# Minibinder substitutions against a bacterial YhcG N-terminal domain-containing protein

The target was a bacterial YhcG N-terminal domain-containing protein.

Target sequence: MDNEALLLPTDYGQWLADIKGRVLAARQKAALAANTELIALYWHIGRDILERQAVQGWGSKVIDRLGRDLREAFPEMKGFSRANLLYMRAFAEAWSDFEIVQQLVGQLPWGHNVLLFTRVKD

Starting binder sequence: MSKILKQLVKFAERHHDNMTPEQYKTFKEMVDELEKLPKSPESDKLLLIAMIFRLQFNAENEDLILDEEDLQ

This is the structural model for those sequences.
């Protein structure tokens, strides 16, 4: 009988902890990538609002209508309040080049992302 | 950029009680550092983080945001 196949190696516990750590890191990286797409969406919404108000004379009530229409179309999503749409506009105004935003997001320190964006139950 | 920083300071104080202690400490230190730093790649990263955090905080806490009173 091969008892070595039935016994865990003495380093099995450390190996398992290392594998679990790699799994958690991969899950967190995937969550960050999904968050990056939401950030891109916010920027593009803000950019569109900024340009249409400047060029096409969109009034402030269009922002209210946009918020209502987005919440109706995507009732499971949050973040489309009038206030947040205006913050998306300010975001795009502060960052006029999306490629710079993408580069900076990829360089964000892991510690800040964990502390700011990972919430333990409110 | 001074307007954006003032808005971020007001945001932090308005919602202090709805942040974890670690969130508030980290955010407040970032904004305080932003007020001291000249424009640079480092300050750009901090500003970006702060603005993204506000957007996501507002999205996750919409029941704490009064529509017309919080807007400008």
């Amino acid at each position: 009988m091969d008892n070595e196949a039935l016994l865990l190696p003495t380093d099995y516990g450390q190996w398992l902890a290392d594998i679990k750590g790699r799994v958690l890191a991969a899950r967190q990286k995937a969550a960050l990538a999904a968050n990056t797409e939401l950030i891109a969406l916010y920027w593009h919404i803000g950019r569109d609002i900024l340009e249409r108000q400047a060029v096409q004379g969109w009034g402030s009530k269009v922002i209210d209508r946009l918020g209502r229409d987005l919440r109706e179309a995507f009732p499971e999503m949050k973040g489309f309040s009038r206030a947040n749409l205006l913050y998306m506009r300010a975001f795009a105004e502060a960052w006029s080049d999306f490629e710079i935003v993408q580069q900076l997001v990829g360089q964000l320190p892991w510690g800040h992302n964990v502390l700011l964006f990972t919430r333990v139950k409110d | 950029m001074s307007k954006i920083l003032k808005q971020l300071v007001k945001f932090a104080e308005r919602h202090h009680d709805n942040m974890t202690p670690e969130q508030y400490k980290t955010f407040k230190e970032m904004v305080d550092e932003l007020e001291k730093l000249p424009k640079s790649p480092e300050s750009d990263k901090l500003l970006l983080i702060a603005m993204i955090f506000r957007l996501q905080f507002n999205a996750e806490n919409e029941d704490l945001i009064l529509d017309e009173e919080d807007l400008q």

All structures and changes in binding described here were computed, not measured.

## 1. I52→V

The binder substitution I52→V, in helix 3, was predicted to be neutral. Isoleucine had rested against target I39 and F117, while the shorter valine reached only I39, suggesting that the F117 contact contributed little. The starting design remained the parent sequence.

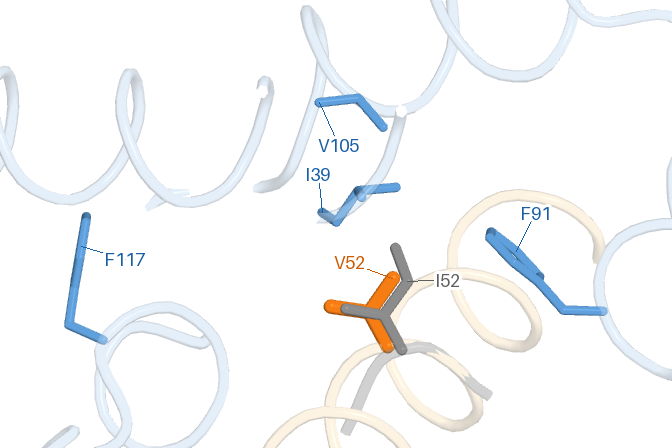
I52→V near target I39, F91, V105 and F117, with the old side chain gray, the new one orange and target residues blue. Only one of the repeated predictions is pictured each time, with dashes for its possible hydrogen bonds; the text counts only contacts that most of the models share.

## 2. N61→Y

N61→Y, in the loop after helix 3, left predicted binding about the same and was not kept. Asparagine had only grazed target R119, and the tyrosine ring found no lasting partner. Binder E62 also lost its packing against target K78, at no evident cost.

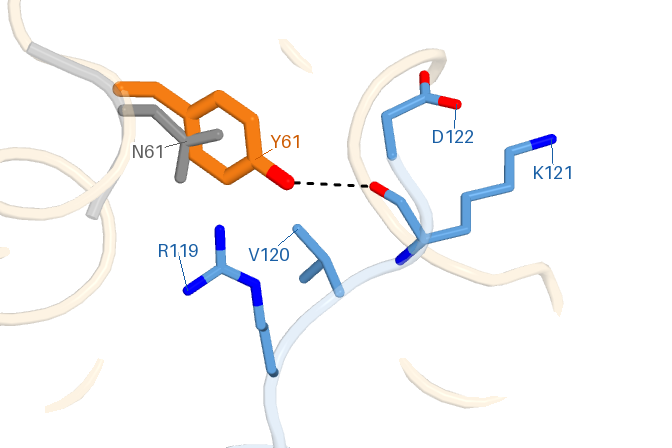
N61→Y with target R119, V120, K121 and D122.

## 3. L48→V/E62→D

L48→V/E62→D was predicted to improve binding and became the parent sequence. In helix 3, valine kept leucine's contacts with target W95 and L104 but gave up F91 and V105. In the loop, glutamate had leaned on target K78 and hydrogen-bonded to the G79 and F80 backbone, whereas aspartate only brushed that region.

Binder D44 picked up target L104, and binder K45 moved from L104 to L108. With both substituted residues touching less, the contacts did not readily explain the gain.

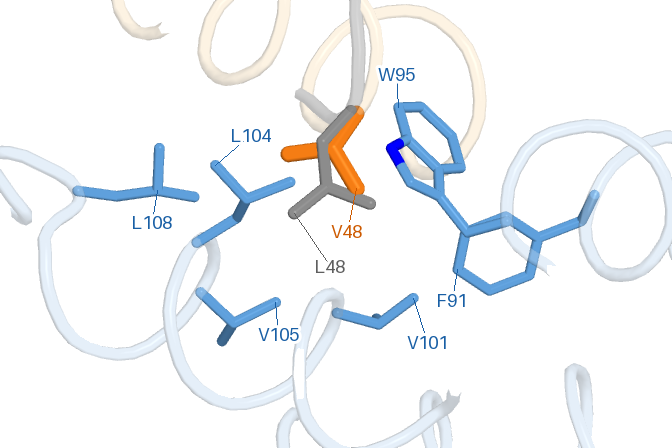
L48→V among target F91, W95, V101, L104, V105 and L108.

## 4. D44→N/A59→D

The predicted effect of D44→N/A59→D, both in helix 3, was neutral, so the parent sequence stood. The binder adopted a different pose. Position 44 traded packing against target L104 for a glancing contact with A94. Position 59, which had lightly touched target Y42, K78, G79 and N84, skimmed only K78, with no salt bridge from the new carboxylate.

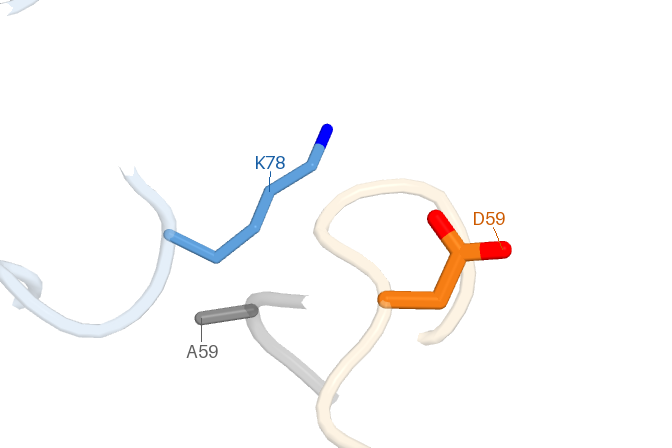
A59→D beside target K78, with the old binder superimposed on the new pose.

## 5. V48→W/Q56→H

V48→W/Q56→H, in helix 3, ranked far lower than the parent sequence and was discarded. Valine had sat against target W95 and L104, and glutamine had made faint contact with N35 and F117. The mutant could not be placed reliably on the target. Tryptophan may have been too bulky, but its effect could not be separated from the histidine's.

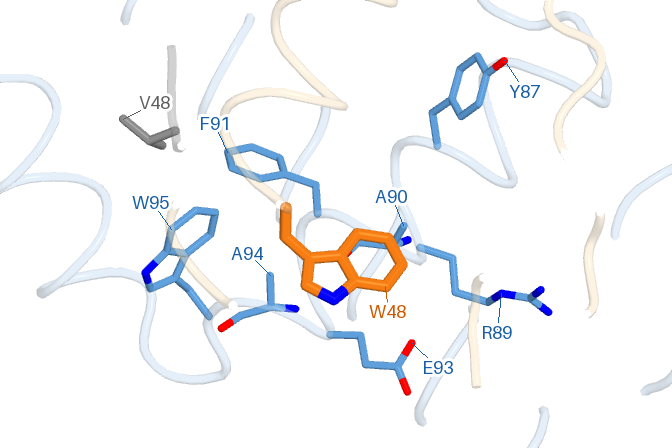
V48→W, overlaid on the earlier design's pose, near target Y87, A90, F91, A94 and W95.

## 6. L55→I

L55→I, in helix 3, was predicted to be beneficial and was carried forward. Like leucine, isoleucine nestled among target Y42, Y87, M88 and F91, with a backbone hydrogen bond to N84. Binder Q56 gained contact with target Y42, and binder D62 formed a hydrogen bond to target S81. The differently branched side chain may have adjusted how the helix sat while still suiting this hydrophobic pocket.

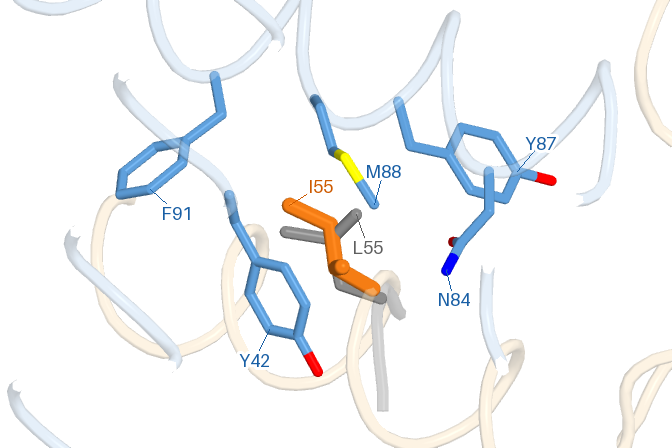
L55→I with target Y42, N84, Y87, M88 and F91.

## 7. Q56→F

Q56→F, in helix 3, was predicted to weaken binding greatly and was dropped. Glutamine had hydrogen-bonded to target N35 and lain against Y42, while the mutant had no dependable bound structure. Phenylalanine could not make that hydrogen bond, and its ring may have lacked room in this particular parent sequence.

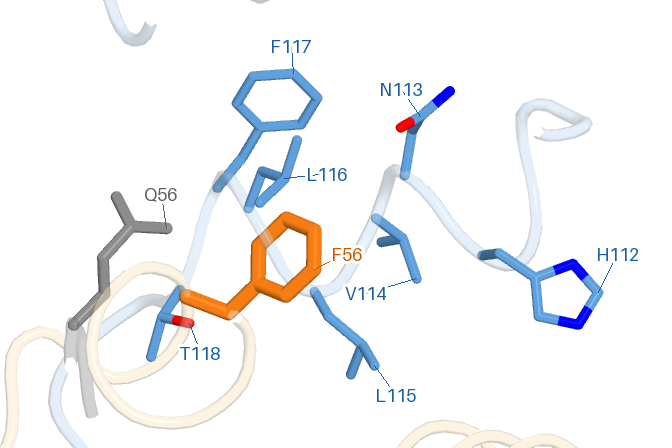
Q56→F, overlaid on the earlier design's pose, beside target residues H112 to T118.

## 8. N58→H

A large predicted loss of binding followed N58→H, in helix 3, and the parent sequence was retained. Asparagine had contacted target N84 and Y87, but histidine kept only Y87. The hydrogen bond from binder D62 to target S81 also disappeared. The larger ring plausibly crowded this edge of the site and disturbed the adjoining binder loop.

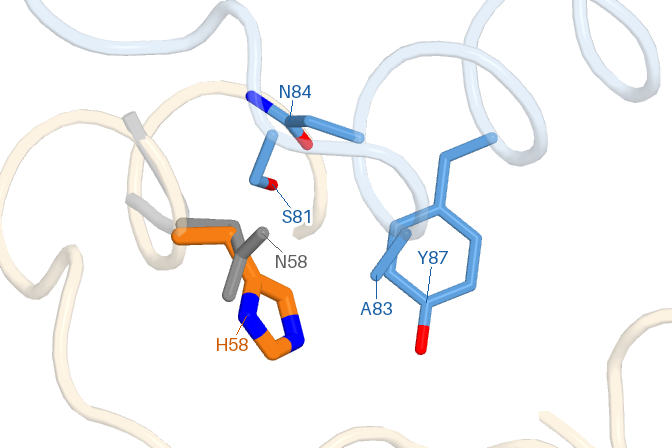
N58→H near target S81, A83, N84 and Y87.

## 9. F27→Q/N58→L/E68→V/L71→I

F27→Q/N58→L/E68→V/L71→I was predicted to be strongly deleterious and was set aside. In the parent sequence, binder F27 in helix 2 had no stable target contact, and N58 met target N84 and Y87. In the binder's tail, E68 grazed target A83 and L71 lay against L86 and Y87. No trustworthy complex emerged for the mutant, so the loss could not be traced to any one substitution.

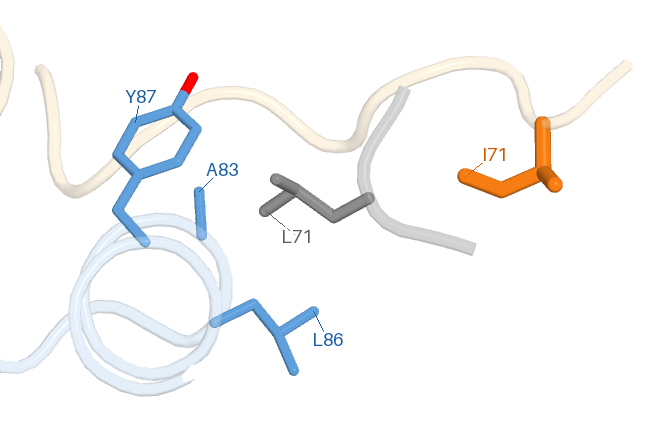
L71→I, overlaid on the earlier design's pose, with target A83, L86 and Y87.

## 10. R54→P/F57→T/N58→D/E60→N

R54→P/F57→T/N58→D/E60→N, all in helix 3, ranked far lower and was not kept. Binder R54 had contacted target Y87, N58 had met N84 and Y87, and E60 had reached V120, while F57 had no regular partner. The mutant's placement was uncertain. Proline lacks the amide hydrogen needed for helical hydrogen bonding and may have broken the main binding helix, though it was not tested alone.

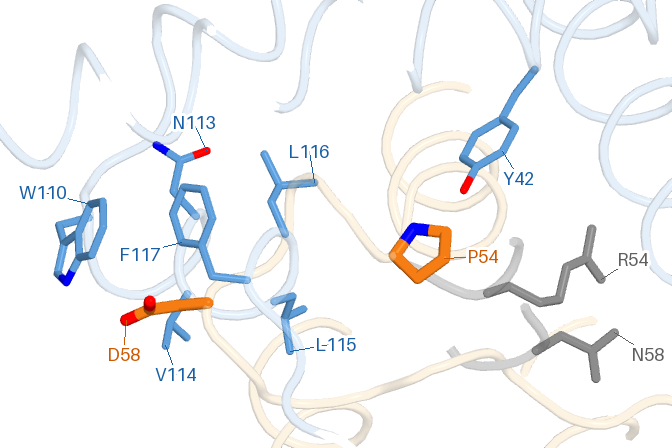
N58→D and R54→P, overlaid on the earlier design's pose, with target Y42, W110 and N113 to F117.

## 11. D44→T/I52→T

D44→T/I52→T, in helix 3, was predicted to impair binding severely, leaving the parent sequence in place. Position 44 kept target L104 and added W95, while position 52 still touched I39 and F91. Binder K45 gained target L104, and binder Q56 lost target Y42.

These small shifts hardly explained the result. Since the similarly sized valine had been tolerated at 52, burying a hydroxyl there was one possible cause. Two threonines could also have destabilized the helix.

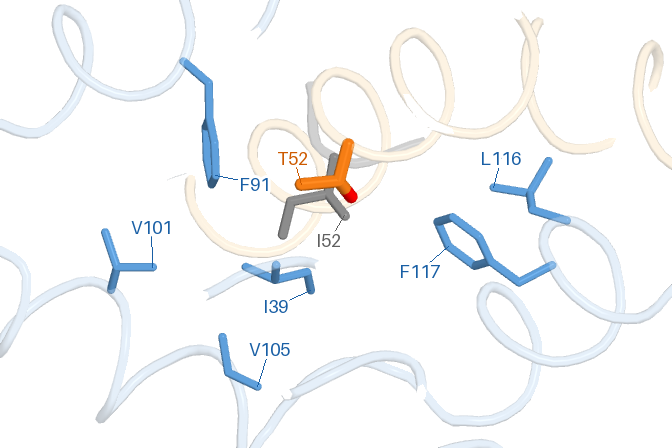
I52→T among target I39, F91, V101, V105, L116 and F117.

## 12. F27→P/K45→E

F27→P/K45→E was predicted to be highly deleterious and was rejected. Neither residue at 27 engaged the target consistently, but proline could have distorted helix 2. In helix 3, lysine's long chain had lain along target Q107 and L108, whereas the shorter, oppositely charged glutamate only skimmed L104 and Q107. The pose shifted, with binder D44 gaining target W95 and binder M51 losing it. Either substitution could have been responsible.

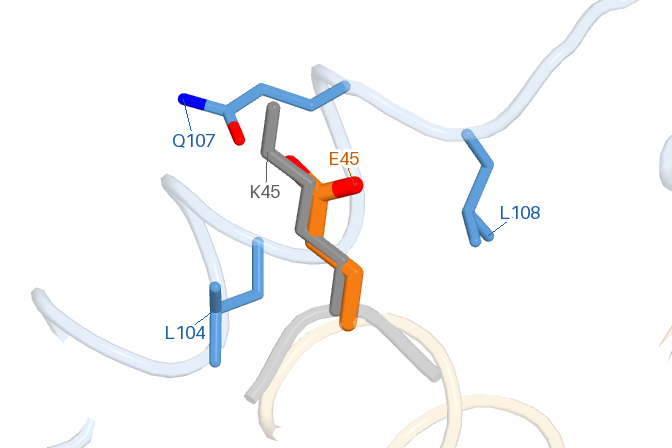
K45→E beside target L104, Q107 and L108.

## 13. V48→F/I49→Q/I55→L/N58→G

V48→F/I49→Q/I55→L/N58→G, all in helix 3, was predicted to strengthen binding and became the parent sequence. Valine at 48 had reached only target W95 and L104, while phenylalanine also engaged F91, V101, V105 and L108. Position 49 kept target L108 and added P109. Leucine returned at 55 with the same partners as isoleucine, and glycine at 58 gave up target Y87 and only brushed N84.

Binder D62 gained target K78, while binder D44 and Q56 lost target L104 and Y42, respectively. Fuller occupation of the hydrophobic pocket around position 48 was an attractive explanation, but no mutant isolated it.

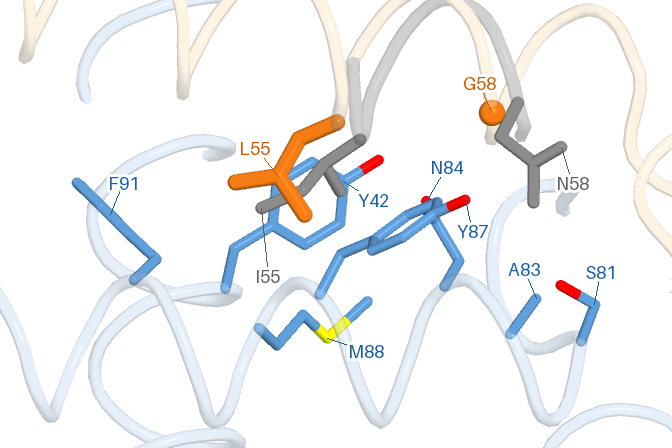
I55→L and N58→G with target Y42, S81, A83, N84, Y87, M88 and F91.

## 14. I52→V/Q56→F

I52→V/Q56→F was predicted to be neutral and was not adopted. Valine kept target I39 but lost F91. Glutamine had contacted target L116, whereas phenylalanine spread across N35, L38, I39, Y42 and F117. Binder M51 gained target Y87 and F91, and binder F11 lost Y87. Target N84 formed a hydrogen bond with binder R54 in place of the L55 backbone.

Q56→F had been predicted to be very damaging in mutant 7. The smaller neighbor at 52 or the changed parent sequence may have made room for it here.

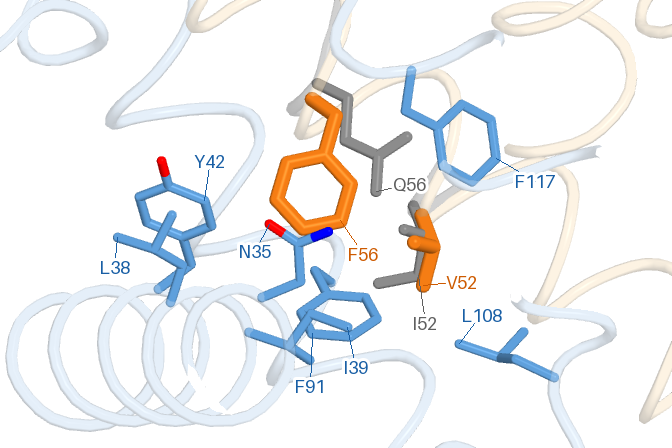
Q56→F and I52→V with target N35, L38, I39, Y42, F91, L108 and F117.

## 15. Q23→E/L71→F

Q23→E/L71→F ranked lower, and the parent sequence was kept. In helix 2, glutamate lost glutamine's marginal contact with target V114. In the tail, phenylalanine met target L86 and Y87 just as leucine had. Binder M51 gained target F91, and binder D62 hydrogen-bonded to the target S81 backbone. The contacts offered no clear reason for the decline.

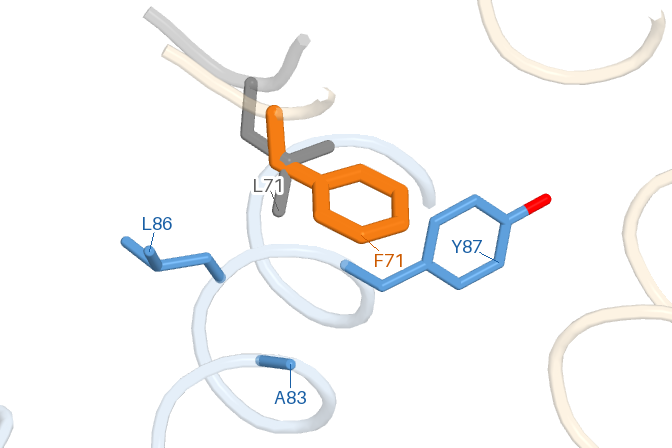
L71→F against target A83, L86 and Y87.

## 16. F57→W

F57→W, in helix 3, was predicted to impair binding and was not retained. Phenylalanine had no persistent target contact, and tryptophan only grazed target F117. Binder M51 moved from target A90 to Y87 and F91, and binder R54 hydrogen-bonded to target N84. Binder F11 and L47 lost target Y87 and W95, respectively. The larger ring may have unsettled the interface while adding little of its own.

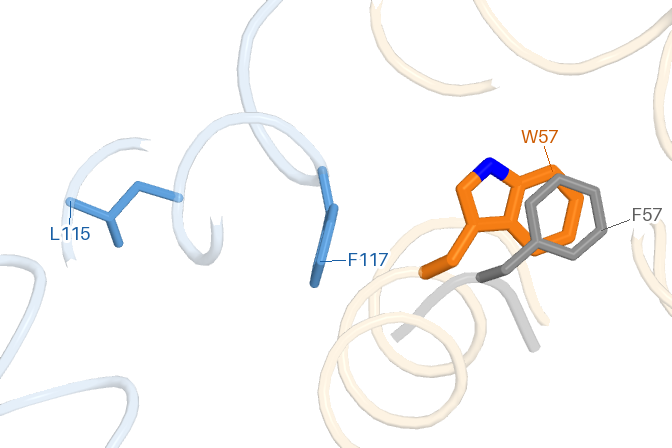
F57→W near target L115 and F117.

## 17. I52→V/F57→L/G58→L/E68→V

Predicted binding fell sharply with I52→V/F57→L/G58→L/E68→V, which was discarded. Position 52 added target L108 to I39 and F91, and position 57 stayed unengaged. Where glycine had brushed target N84, leucine pressed against Y42, N84 and M88 and made a backbone hydrogen bond with G79. Valine at 68 kept target L86 but lost glutamate's packing and salt bridge with R82.

Binder M51 shifted from target A90 to Y87 and F91, hydrogen-bonding to Y87 through its backbone. Binder F11 lost target Y87, and binder L55 lost its hydrogen bond to target N84. Crowding at 58 or the missing salt bridge may have outweighed the added contacts.

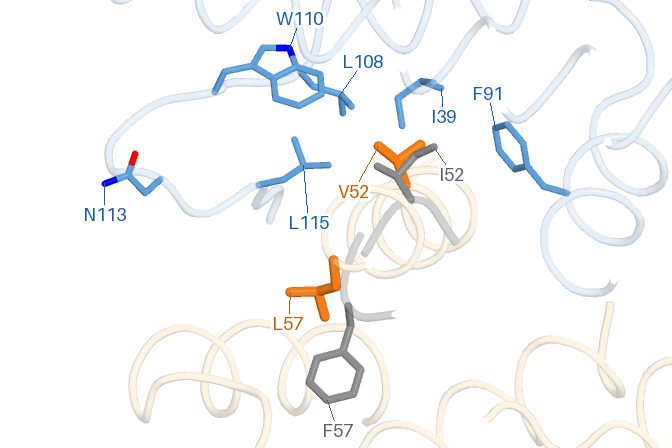
I52→V and F57→L with target I39, F91, L108, W110, N113 and L115.

## 18. D44→M/F48→Y

D44→M/F48→Y was predicted to weaken binding drastically and was dropped. Aspartate had only skimmed target W95, while phenylalanine had been enclosed by F91, W95, V101, L104, V105 and L108. No reliable bound arrangement was found for the mutant. A tyrosine hydroxyl would plausibly be costly in such a nonpolar pocket, although the methionine could also have contributed.

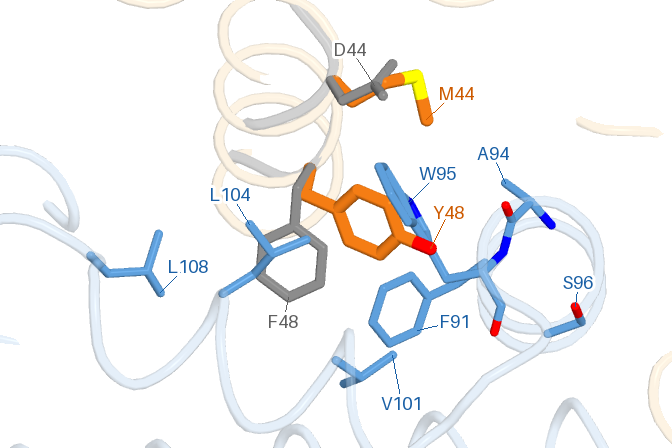
F48→Y and D44→M, overlaid on the earlier design's pose, with target F91, A94, W95, V101, L104 and L108.

## The final design and what the target favored

Mutant 13 was the best design overall. It differed from the start by L48→F/I49→Q/N58→G/E62→D, had a confidently modelled interface and was predicted to bind far better.

Final binder sequence: MSKILKQLVKFAERHHDNMTPEQYKTFKEMVDELEKLPKSPESDKLLFQAMIFRLQFGAENDDLILDEEDLQ

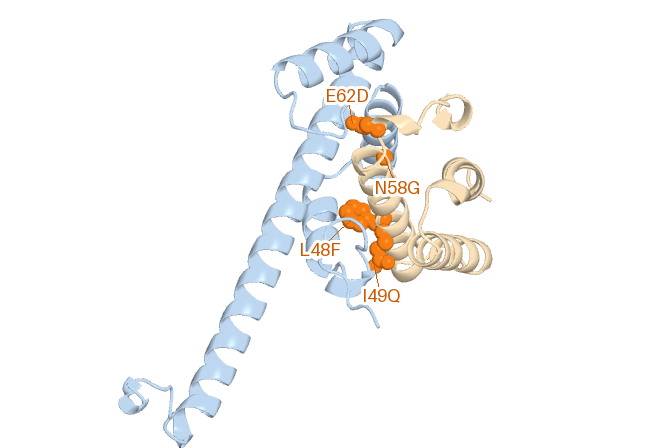
The final complex, with the target pale blue, the binder pale orange and side chains that differ from the start shown as orange spheres.

The predictions favored an intact helix 3 laying hydrophobic side chains along the target's helices. Phenylalanine at binder position 48 filled the pocket of target F91, W95, V101, L104, V105 and L108, with binder L47 and M51 also covering W95. Isoleucine or valine suited position 52 against target I39. Leucine or isoleucine suited position 55 among target Y42, Y87, M88 and F91.

At the margins, the favored design used long polar side chains: binder K45 and Q49 along target L104 to P109, R54 against target Y87 and Q56 against target L116. It kept position 58 small beside target N84. Beyond the helix, binder D62 met target K78 and G79, E68 formed a salt bridge with target R82, and L71 covered target L86 and Y87, the latter shared with binder F11.

The predictions argued most directly against histidine at 58 and tryptophan at 57, and against phenylalanine at 56 unless its surroundings also changed. With less certainty, since these came in combinations, they disfavored helical prolines, tryptophan or tyrosine at 48, threonine at 52, glutamate at 45, leucine or aspartate at 58, and loss of the acid at 68.